# Swapping residues in a minibinder against 3-dehydroquinate dehydratase

The target is a 3-dehydroquinate dehydratase from Bacillota, an enzyme of the shikimate pathway. The site is a pocket lined by strands and ringed mostly by loops, with charged, aromatic and aliphatic side chains. The binder is a helical design of 68 residues.

Target sequence: MKNDKVFKRIEKNTFASCIPIISRNQNELLADVEAGVANGCDFLEWRRDHFRPDEVVKSDEEINLLNAIKARMPNQGLIYTYRSHREGGVCLTSDEIREAAITTAIKSKVVDYVDVELNNEATFLERIKQVLKDSCTKWIVSHHNFEKTPNSKEMTALYTAMDSIGGDVLKLAVTPHTTADLRCVLQETLKYNDQTEKTIIAIAMGELGGITRIVTELCGGSLTYTAGTGKTAPGQLSLEEIVDLRKKIALI

Starting binder: MRSRRFDPRDDNIDPRQFHSYLQSAAHQGATFADIREIVSQMSRKSLERLLEVTPPGTRLARLIEKLL

Computed backbone of the complex, before any changes:
Amino acid sequence: MKNDKVFKRIEKNTFASCIPIISRNQNELLADVEAGVANGCDFLEWRRDHFRPDEVVKSDEEINLLNAIKARMPNQGLIYTYRSHREGGVCLTSDEIREAAITTAIKSKVVDYVDVELNNEATFLERIKQVLKDSCTKWIVSHHNFEKTPNSKEMTALYTAMDSIGGDVLKLAVTPHTTADLRCVLQETLKYNDQTEKTIIAIAMGELGGITRIVTELCGGSLTYTAGTGKTAPGQLSLEEIVDLRKKIALI
Amino acid sequence: MRSRRFDPRDDNIDPRQFHSYLQSAAHQGATFADIREIVSQMSRKSLERLLEVTPPGTRLARLIEKLL
């Protein structure tokens, strides 16, 4: 179906910023969206799993919320993420409820991307893909390892699997503990980025991973996640800090 | 208008949301030392509740066990 709305895309080998919104209710949500826009980010990610957890998602209410969000961010892209509990999400909500919410978001026609993990049942992913076929919404296929960095073979297999399953953007977030781990992330991401036409999001978490956040486009990625206004934990990088560092190294 | 939603000293925060908040902080650049700083401010009751929702064998689980 053709849509006159211009959808915002993550352009391969460029730098884009995203502020995740972990709002727990509607008042927090709308305030957080406005604050994120004021920060000048390119994208906002709605972490839907944080929003009124344990409540059944009602389609008409969800669409109204999505429209209210988009009305406050006409120039930013919207990423909708109902994060699985298996990869750090809030709720043990059944995949049927997650699927219904994700489907509603796709059908709203105001969501630029849905983030849906590689590690889901094949039939769940196939049903999501069918809904995506009739929409301008694109799929960020993601994988997170909060504990360690997979080895070279495992990382190649992850990128290949995300690409083969039909993701439009391939997202890998891993945790290096040594400089060898970090070099592996950089080497494998750059190598795969040269082999695919698809955009990669690559995040090295922890103290060693700053380079993948600050100069992601030089590491084979295209999007970085930053703290919004009112950082929630020490050590998070704000968008302002990233921009300042990029200026100091003459990237902007 | 800055309000700290995930104050580690607030015993009323849903531990599932707190766990996910800590993972999100790491995703946004917080180091494990930053996570330890946050978790070290939690009461024993909050630590026990957080441990219940933290996957066993993880660095976070081992940190909580050490603090208890």

Every structure and every effect on binding here is computed, not measured. Each candidate is built on the baseline, the best design so far, and compared with it. Swaps always refer to the binder.

## R16V + Q17T

The affinity prediction for R16V + Q17T is a steep decline from the baseline. In helix 1, binder R16 forms a salt bridge with target D54, while Q17 lies against target R24, P53 and V90 and hydrogen-bonds to the H50 backbone. The candidate has no reliable pose. Two short, beta-branched residues may cost both reach and helix stability.

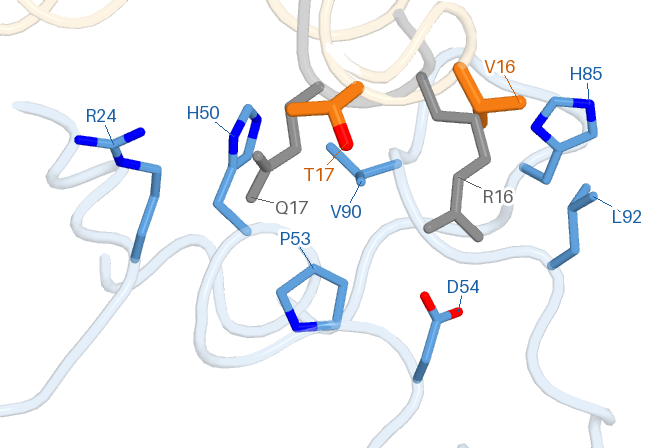
R16V + Q17T near target R24, H50, P53, D54 and V90, with old side chains gray, new ones orange and target residues blue. Each close-up shows one of several predicted models, with close polar atoms joined by dashes; a bond that most other predictions lack is treated as absent in the text.

## Q17E + Q23L + A30K + D34G

It seems from the modelling that this variant binds far less strongly than the baseline. Binder Q17 takes on a charge, Q23 changes where it meets target F146, loop residue A30 grows beside target G206 and P234, and D34 loses the side chain resting on target P234. With no dependable complex to inspect, the cause stays open.

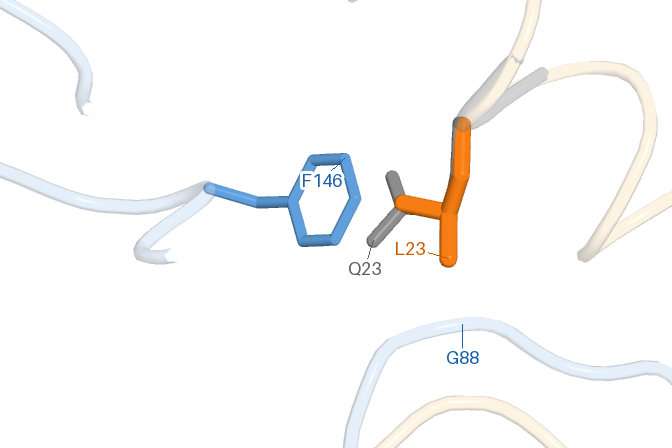
Q23L laid onto the baseline pose, with target G88 and F146.

## Q23I + H27R

Following Q23I + H27R, the complex is predicted to be much less stable. Binder Q23 touches target F146, and H27 reaches in against target I203, M205 and Y225. The candidate cannot be placed with confidence. A long, charged arginine might suit that pocket poorly, though the branched isoleucine could also be responsible.

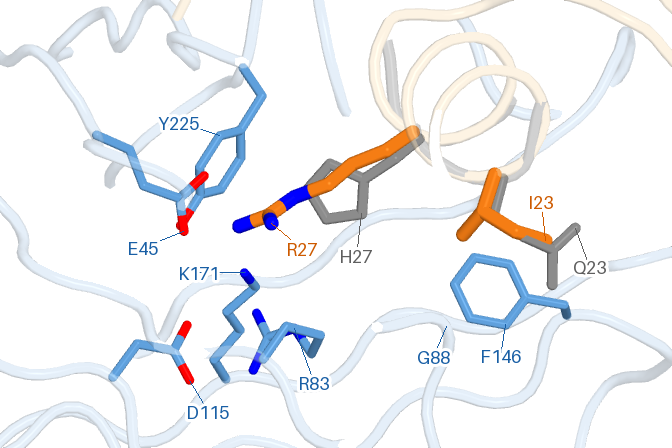
Q23I + H27R laid onto the baseline pose, with target E45, R83, F146, K171 and Y225.

## Y21S + T31K

Consider Y21S + T31K, which is predicted to worsen binding. At binder position 21, serine still touches target T232 but lacks tyrosine's hydrogen bond to its backbone, presumably for want of reach. K31 sits against target E207 as threonine does, without forming a salt bridge. New backbone bonds appear elsewhere, but binder R5 and F6 lose packing, so the damage may extend beyond the swapped positions.

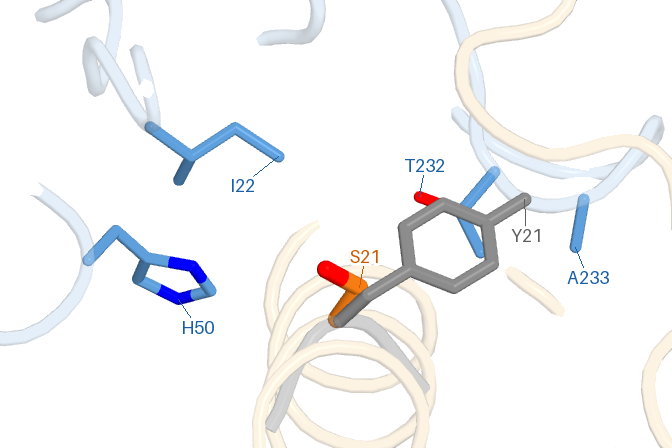
Y21S with target I22, H50, T232 and A233.

## R5K + R16L + Q23L + R59A

The sequence containing these swaps is expected to bind far more loosely. In the baseline, binder R5 pairs with target E28 and D32, R16 pairs with target D54, Q23 meets target F146, and R59 contacts target E147 and H177. No credible pose emerges. Lysine keeps the charge at position 5, but three arginines go at once, so none can be singled out.

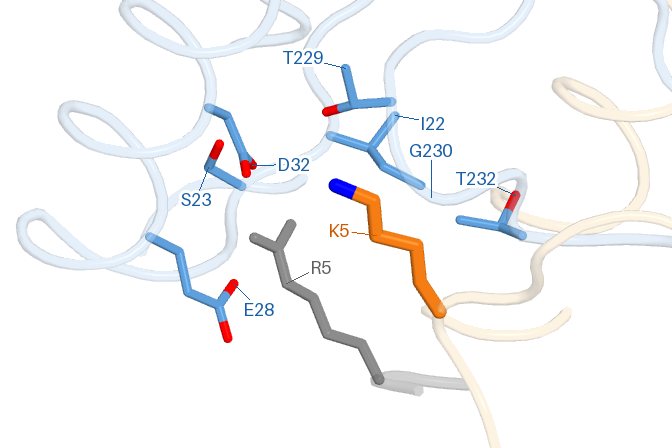
R5K laid onto the baseline pose, with target I22, S23, E28 and D32.

## F6H + Q23E

The affinity forecast for F6H + Q23E is a large drop from the baseline. Binder F6, in the N-terminal loop, rests on target I22, and Q23 rests on target F146. Both replacements are more polar and face hydrophobic partners, which could make them costly to bury. That is only an inference, since the candidate's placement is uncertain.

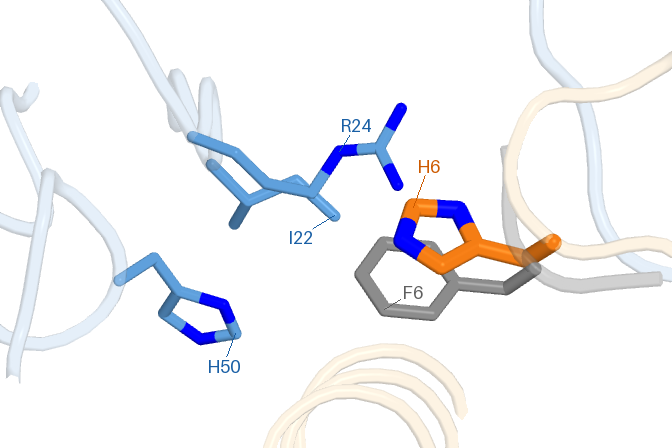
F6H with target I22, R24 and H50.

## Q28L + F32W

It seems that the Q28L + F32W variant binds more strongly in the model, and it becomes the baseline. Binder L28 gives up glutamine's hydrogen bond to target Q236 but packs against Q236 and Y225 as well as P20 and T226. Leucine plausibly suits this largely nonpolar patch. In helix 2, W32 makes a backbone hydrogen bond to target E207, where F32 has no lasting contact. Binder S24 also gains a bond to target R47. Either swap could drive the gain.

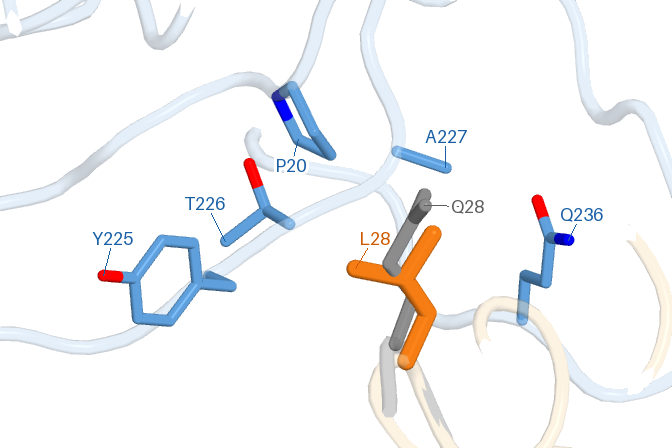
Q28L with target P20, Y225, T226, A227 and Q236.

## H27L + R59W

Following H27L + R59W, the modelled complex is far less stable. Binder L27 touches the same target I203, M205 and Y225 as histidine. In helix 4, W59 keeps the backbone bond to target E147 and packs there instead of on H177. Such modest contact changes hardly explain the drop, though losing histidine's polarity or arginine's charge might.

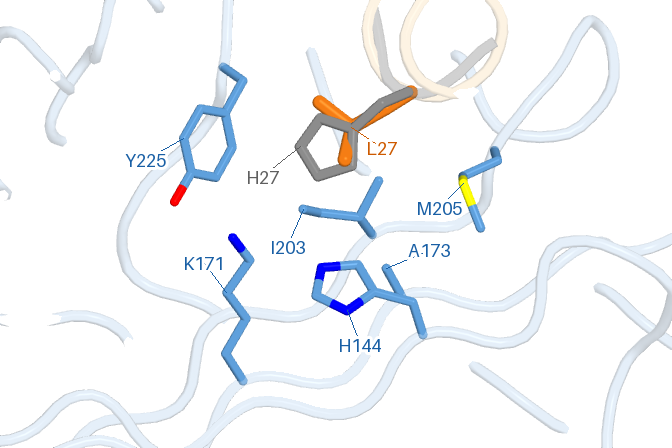
H27L with target H144, K171, I203, M205 and Y225.

## R5Y + A25R + D34G + R59V

Consider these four swaps, which together are predicted to weaken binding severely. Tyrosine cannot reproduce binder R5's salt bridges to target E28 and D32, and arginine adds bulk where A25 grazes target A233 and Q236. Binder D34 and R59, beside target P234 and E147 respectively, both shrink. The model finds no trustworthy pose to separate these possibilities.

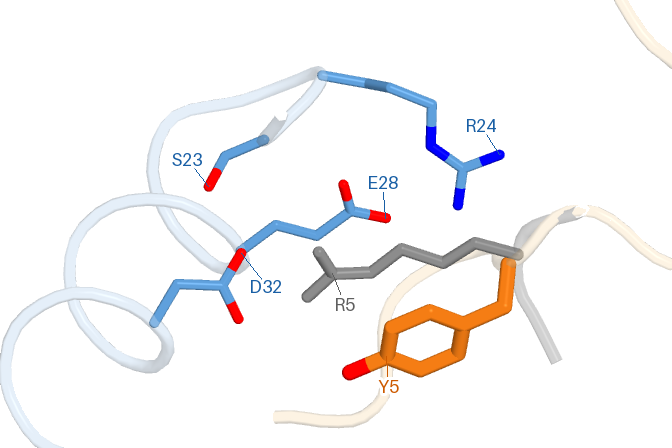
R5Y laid onto the baseline pose, with target S23, R24, E28 and D32.

## H27F + A30L

The sequence containing H27F + A30L is computed to bind much more loosely. The pose shifts, and binder F27 meets target H144 and F146 instead of I203, M205 and Y225. L30 only brushes target A233, whereas alanine skims G206, E207 and the P234 loop. Binder S20, Y21 and L28 also lose contacts. One or both larger side chains may not fit the original seating.

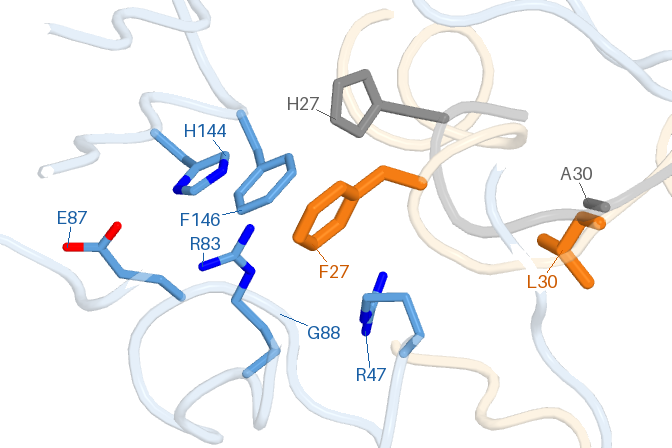
H27F + A30L, with the old binder laid onto the new pose, near target R47, R83, H144 and F146.

## H19Y + S24T

The affinity prediction for H19Y + S24T is an improvement, so both swaps join the baseline. Binder H19 has no steady partner, but Y19 lies against target H85 and G88. T24 keeps serine's hydrogen bond to target R47. Binder S20, Q23 and V53 gain contacts along the same H85 loop. Broader coverage of that loop is a likely explanation, although tyrosine is not tested alone.

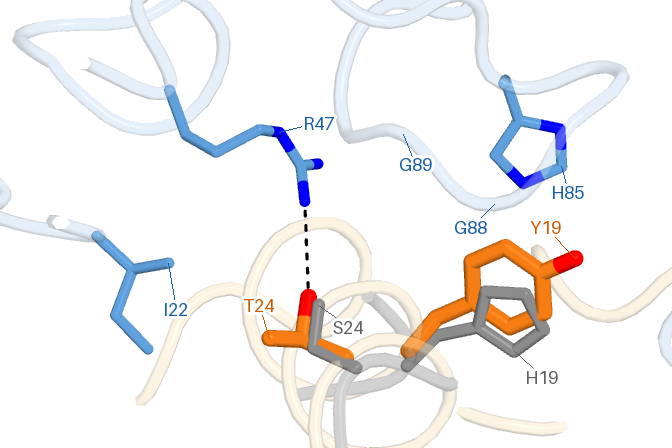
H19Y + S24T with target I22, R47, H85, G88 and G89.

## R2Y + R16A

It seems that the R2Y + R16A variant has about the baseline's predicted affinity, and it is not kept. Binder position 2 makes no lasting contact either way. A16 gives up the salt bridge to target D54 and the packing on L92, touching V90 instead. That bridge looks dispensable, perhaps because water competes for it, so its loss alone is unlikely to explain the earlier declines.

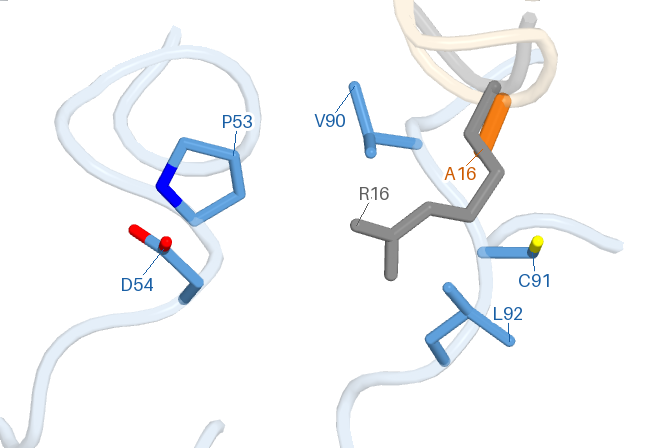
R16A with target P53, D54, V90 and L92.

## F6Y + R16A + Q17H + Q23M

Following these swaps, the complex is predicted to be more stable, and this candidate becomes the baseline. Binder H17 keeps the bond to the target H50 backbone and extends its packing from R24 and V90 to H50 and P53. M23 covers target G88 and F146 as glutamine does, with a flexible, less polar chain. A16 again touches target V90, while Y6 has only faint contact with target I22 and R24, less than phenylalanine. Since R16A looks neutral in the previous candidate, the gain probably comes from among the other three.

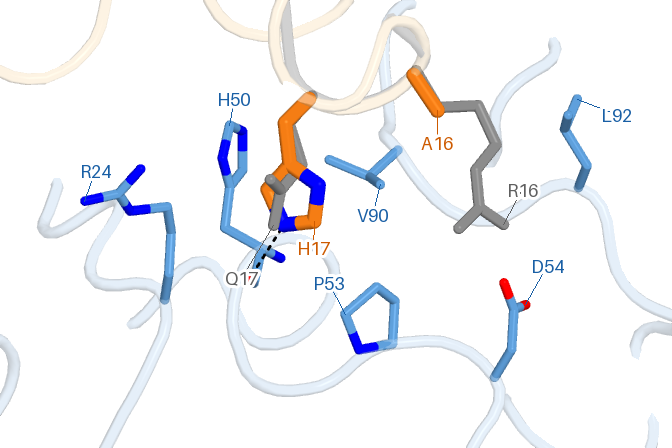
Q17H + R16A with target R24, H50, P53, D54 and V90.

## H17E + L28I

Consider H17E + L28I, which leaves predicted binding about the same, so the baseline stays. Binder E17 keeps target P53 and V90 but loses R24 and H50. I28 retains leucine's partners and adds target A227, while binder Y6 picks up target I22, R24 and H50. Gains may offset losses. Glutamate is tolerated at position 17 here, which argues against blaming it alone for the earlier four-swap decline.

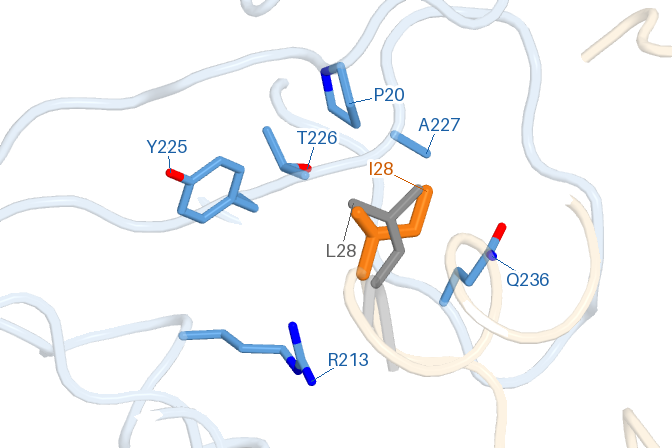
L28I with target P20, Y225, T226, A227 and Q236.

## M1L + A16G

The sequence containing M1L + A16G is expected to bind about as tightly as the baseline, which is retained. Neither residue at binder position 1 engages the target steadily. G16 is left just skimming target V90, where alanine packs, again suggesting that the side chain at 16 contributes little.

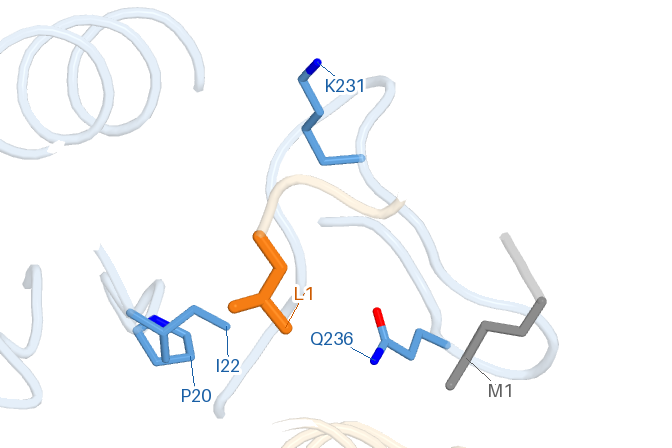
M1L, with the old binder laid onto the new pose, and target P20, I22, K231 and Q236.

## Y6F + H17Q + T24H + H27K

The computed affinity with these swaps falls far below the baseline. Binder F6 and Q17 restore starting residues and make fewer contacts. H24 trades threonine's hydrogen bond to target R47 for packing on P20 and I22. K27 gains a salt bridge with target E45, but sits near positive R83 and K171, whereas histidine hydrogen-bonds to K171. Repulsion and the lost bonds plausibly outweigh the new bridge.

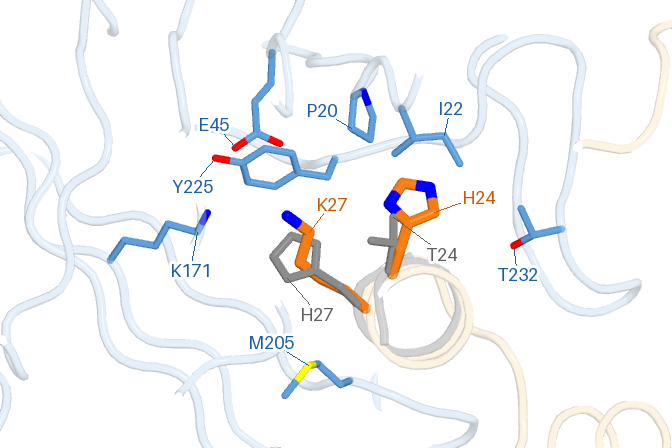
T24H + H27K with target P20, I22, E45, K171, M205 and Y225.

## M1F + A26I + G29Y + R59Y

It seems from the prediction that this variant binds far less strongly than the baseline. The pose moves. Binder I26 loses alanine's contact with target F146, and Y29 presses on target M205 where glycine lightly touches G206, R213, G235 and Q236. Y59 loses arginine's links to target F146 and E147, and position 1 still has no steady partner. Bulk at 26 or 29 may unseat helix 1, since binder H27 also loses its bond to target K171.

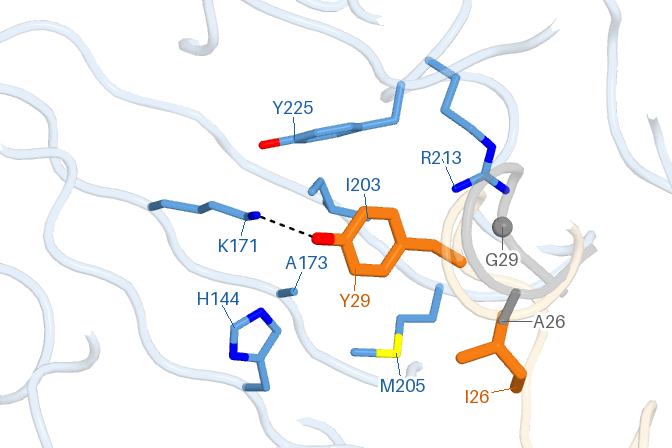
A26I + G29Y, with the old binder laid onto the new pose, near target H144, K171, M205, R213 and Y225.

## The best design and what this target wants

The best design carries F6Y + R16A + Q17H + H19Y + Q23M + S24T + Q28L + F32W. It has a confidently modelled interface and is predicted to bind far better than the start.

Final binder: MRSRRYDPRDDNIDPAHFYSYLMTAAHLGATWADIREIVSQMSRKSLERLLEVTPPGTRLARLIEKLL

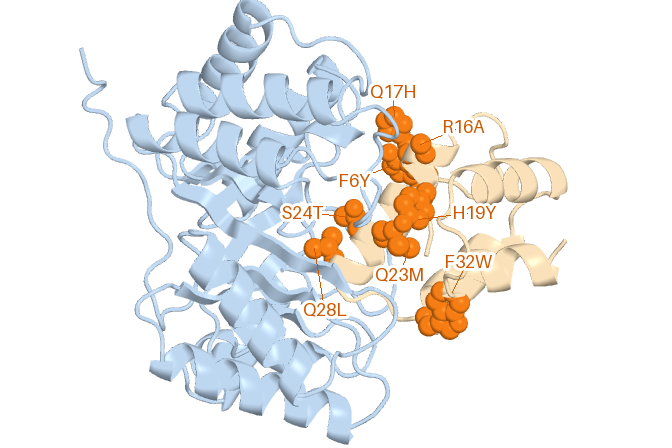
The final complex, with the target pale blue, the binder pale orange and side chains that differ from the start as orange spheres.

The predictions favor an interface carried by binder helix 1. At its core, they favor histidine at 27, which combines packing on target I203 and Y225 with a hydrogen bond to K171, and an aliphatic residue at 28 against target P20, Y225 and T226. Small hydroxyl side chains at 20 and 24 bond to target R47. Around these, the favored design has H17 by target H50, Y19 on the target H85 loop and M23 on target F146, and it retains Y21 and W32.

At the edges, the predictions favor keeping R5 for target E28 and D32, and R59 for the target F146 and E147 loop. Binder positions 1, 2 and 16 look permissive.

Every candidate that replaces R5, H27 or R59, or enlarges position 25, 26, 29 or 30, has much weaker predicted binding, so these changes look best avoided. All come bundled with other swaps, which makes the evidence for any single position suggestive at most.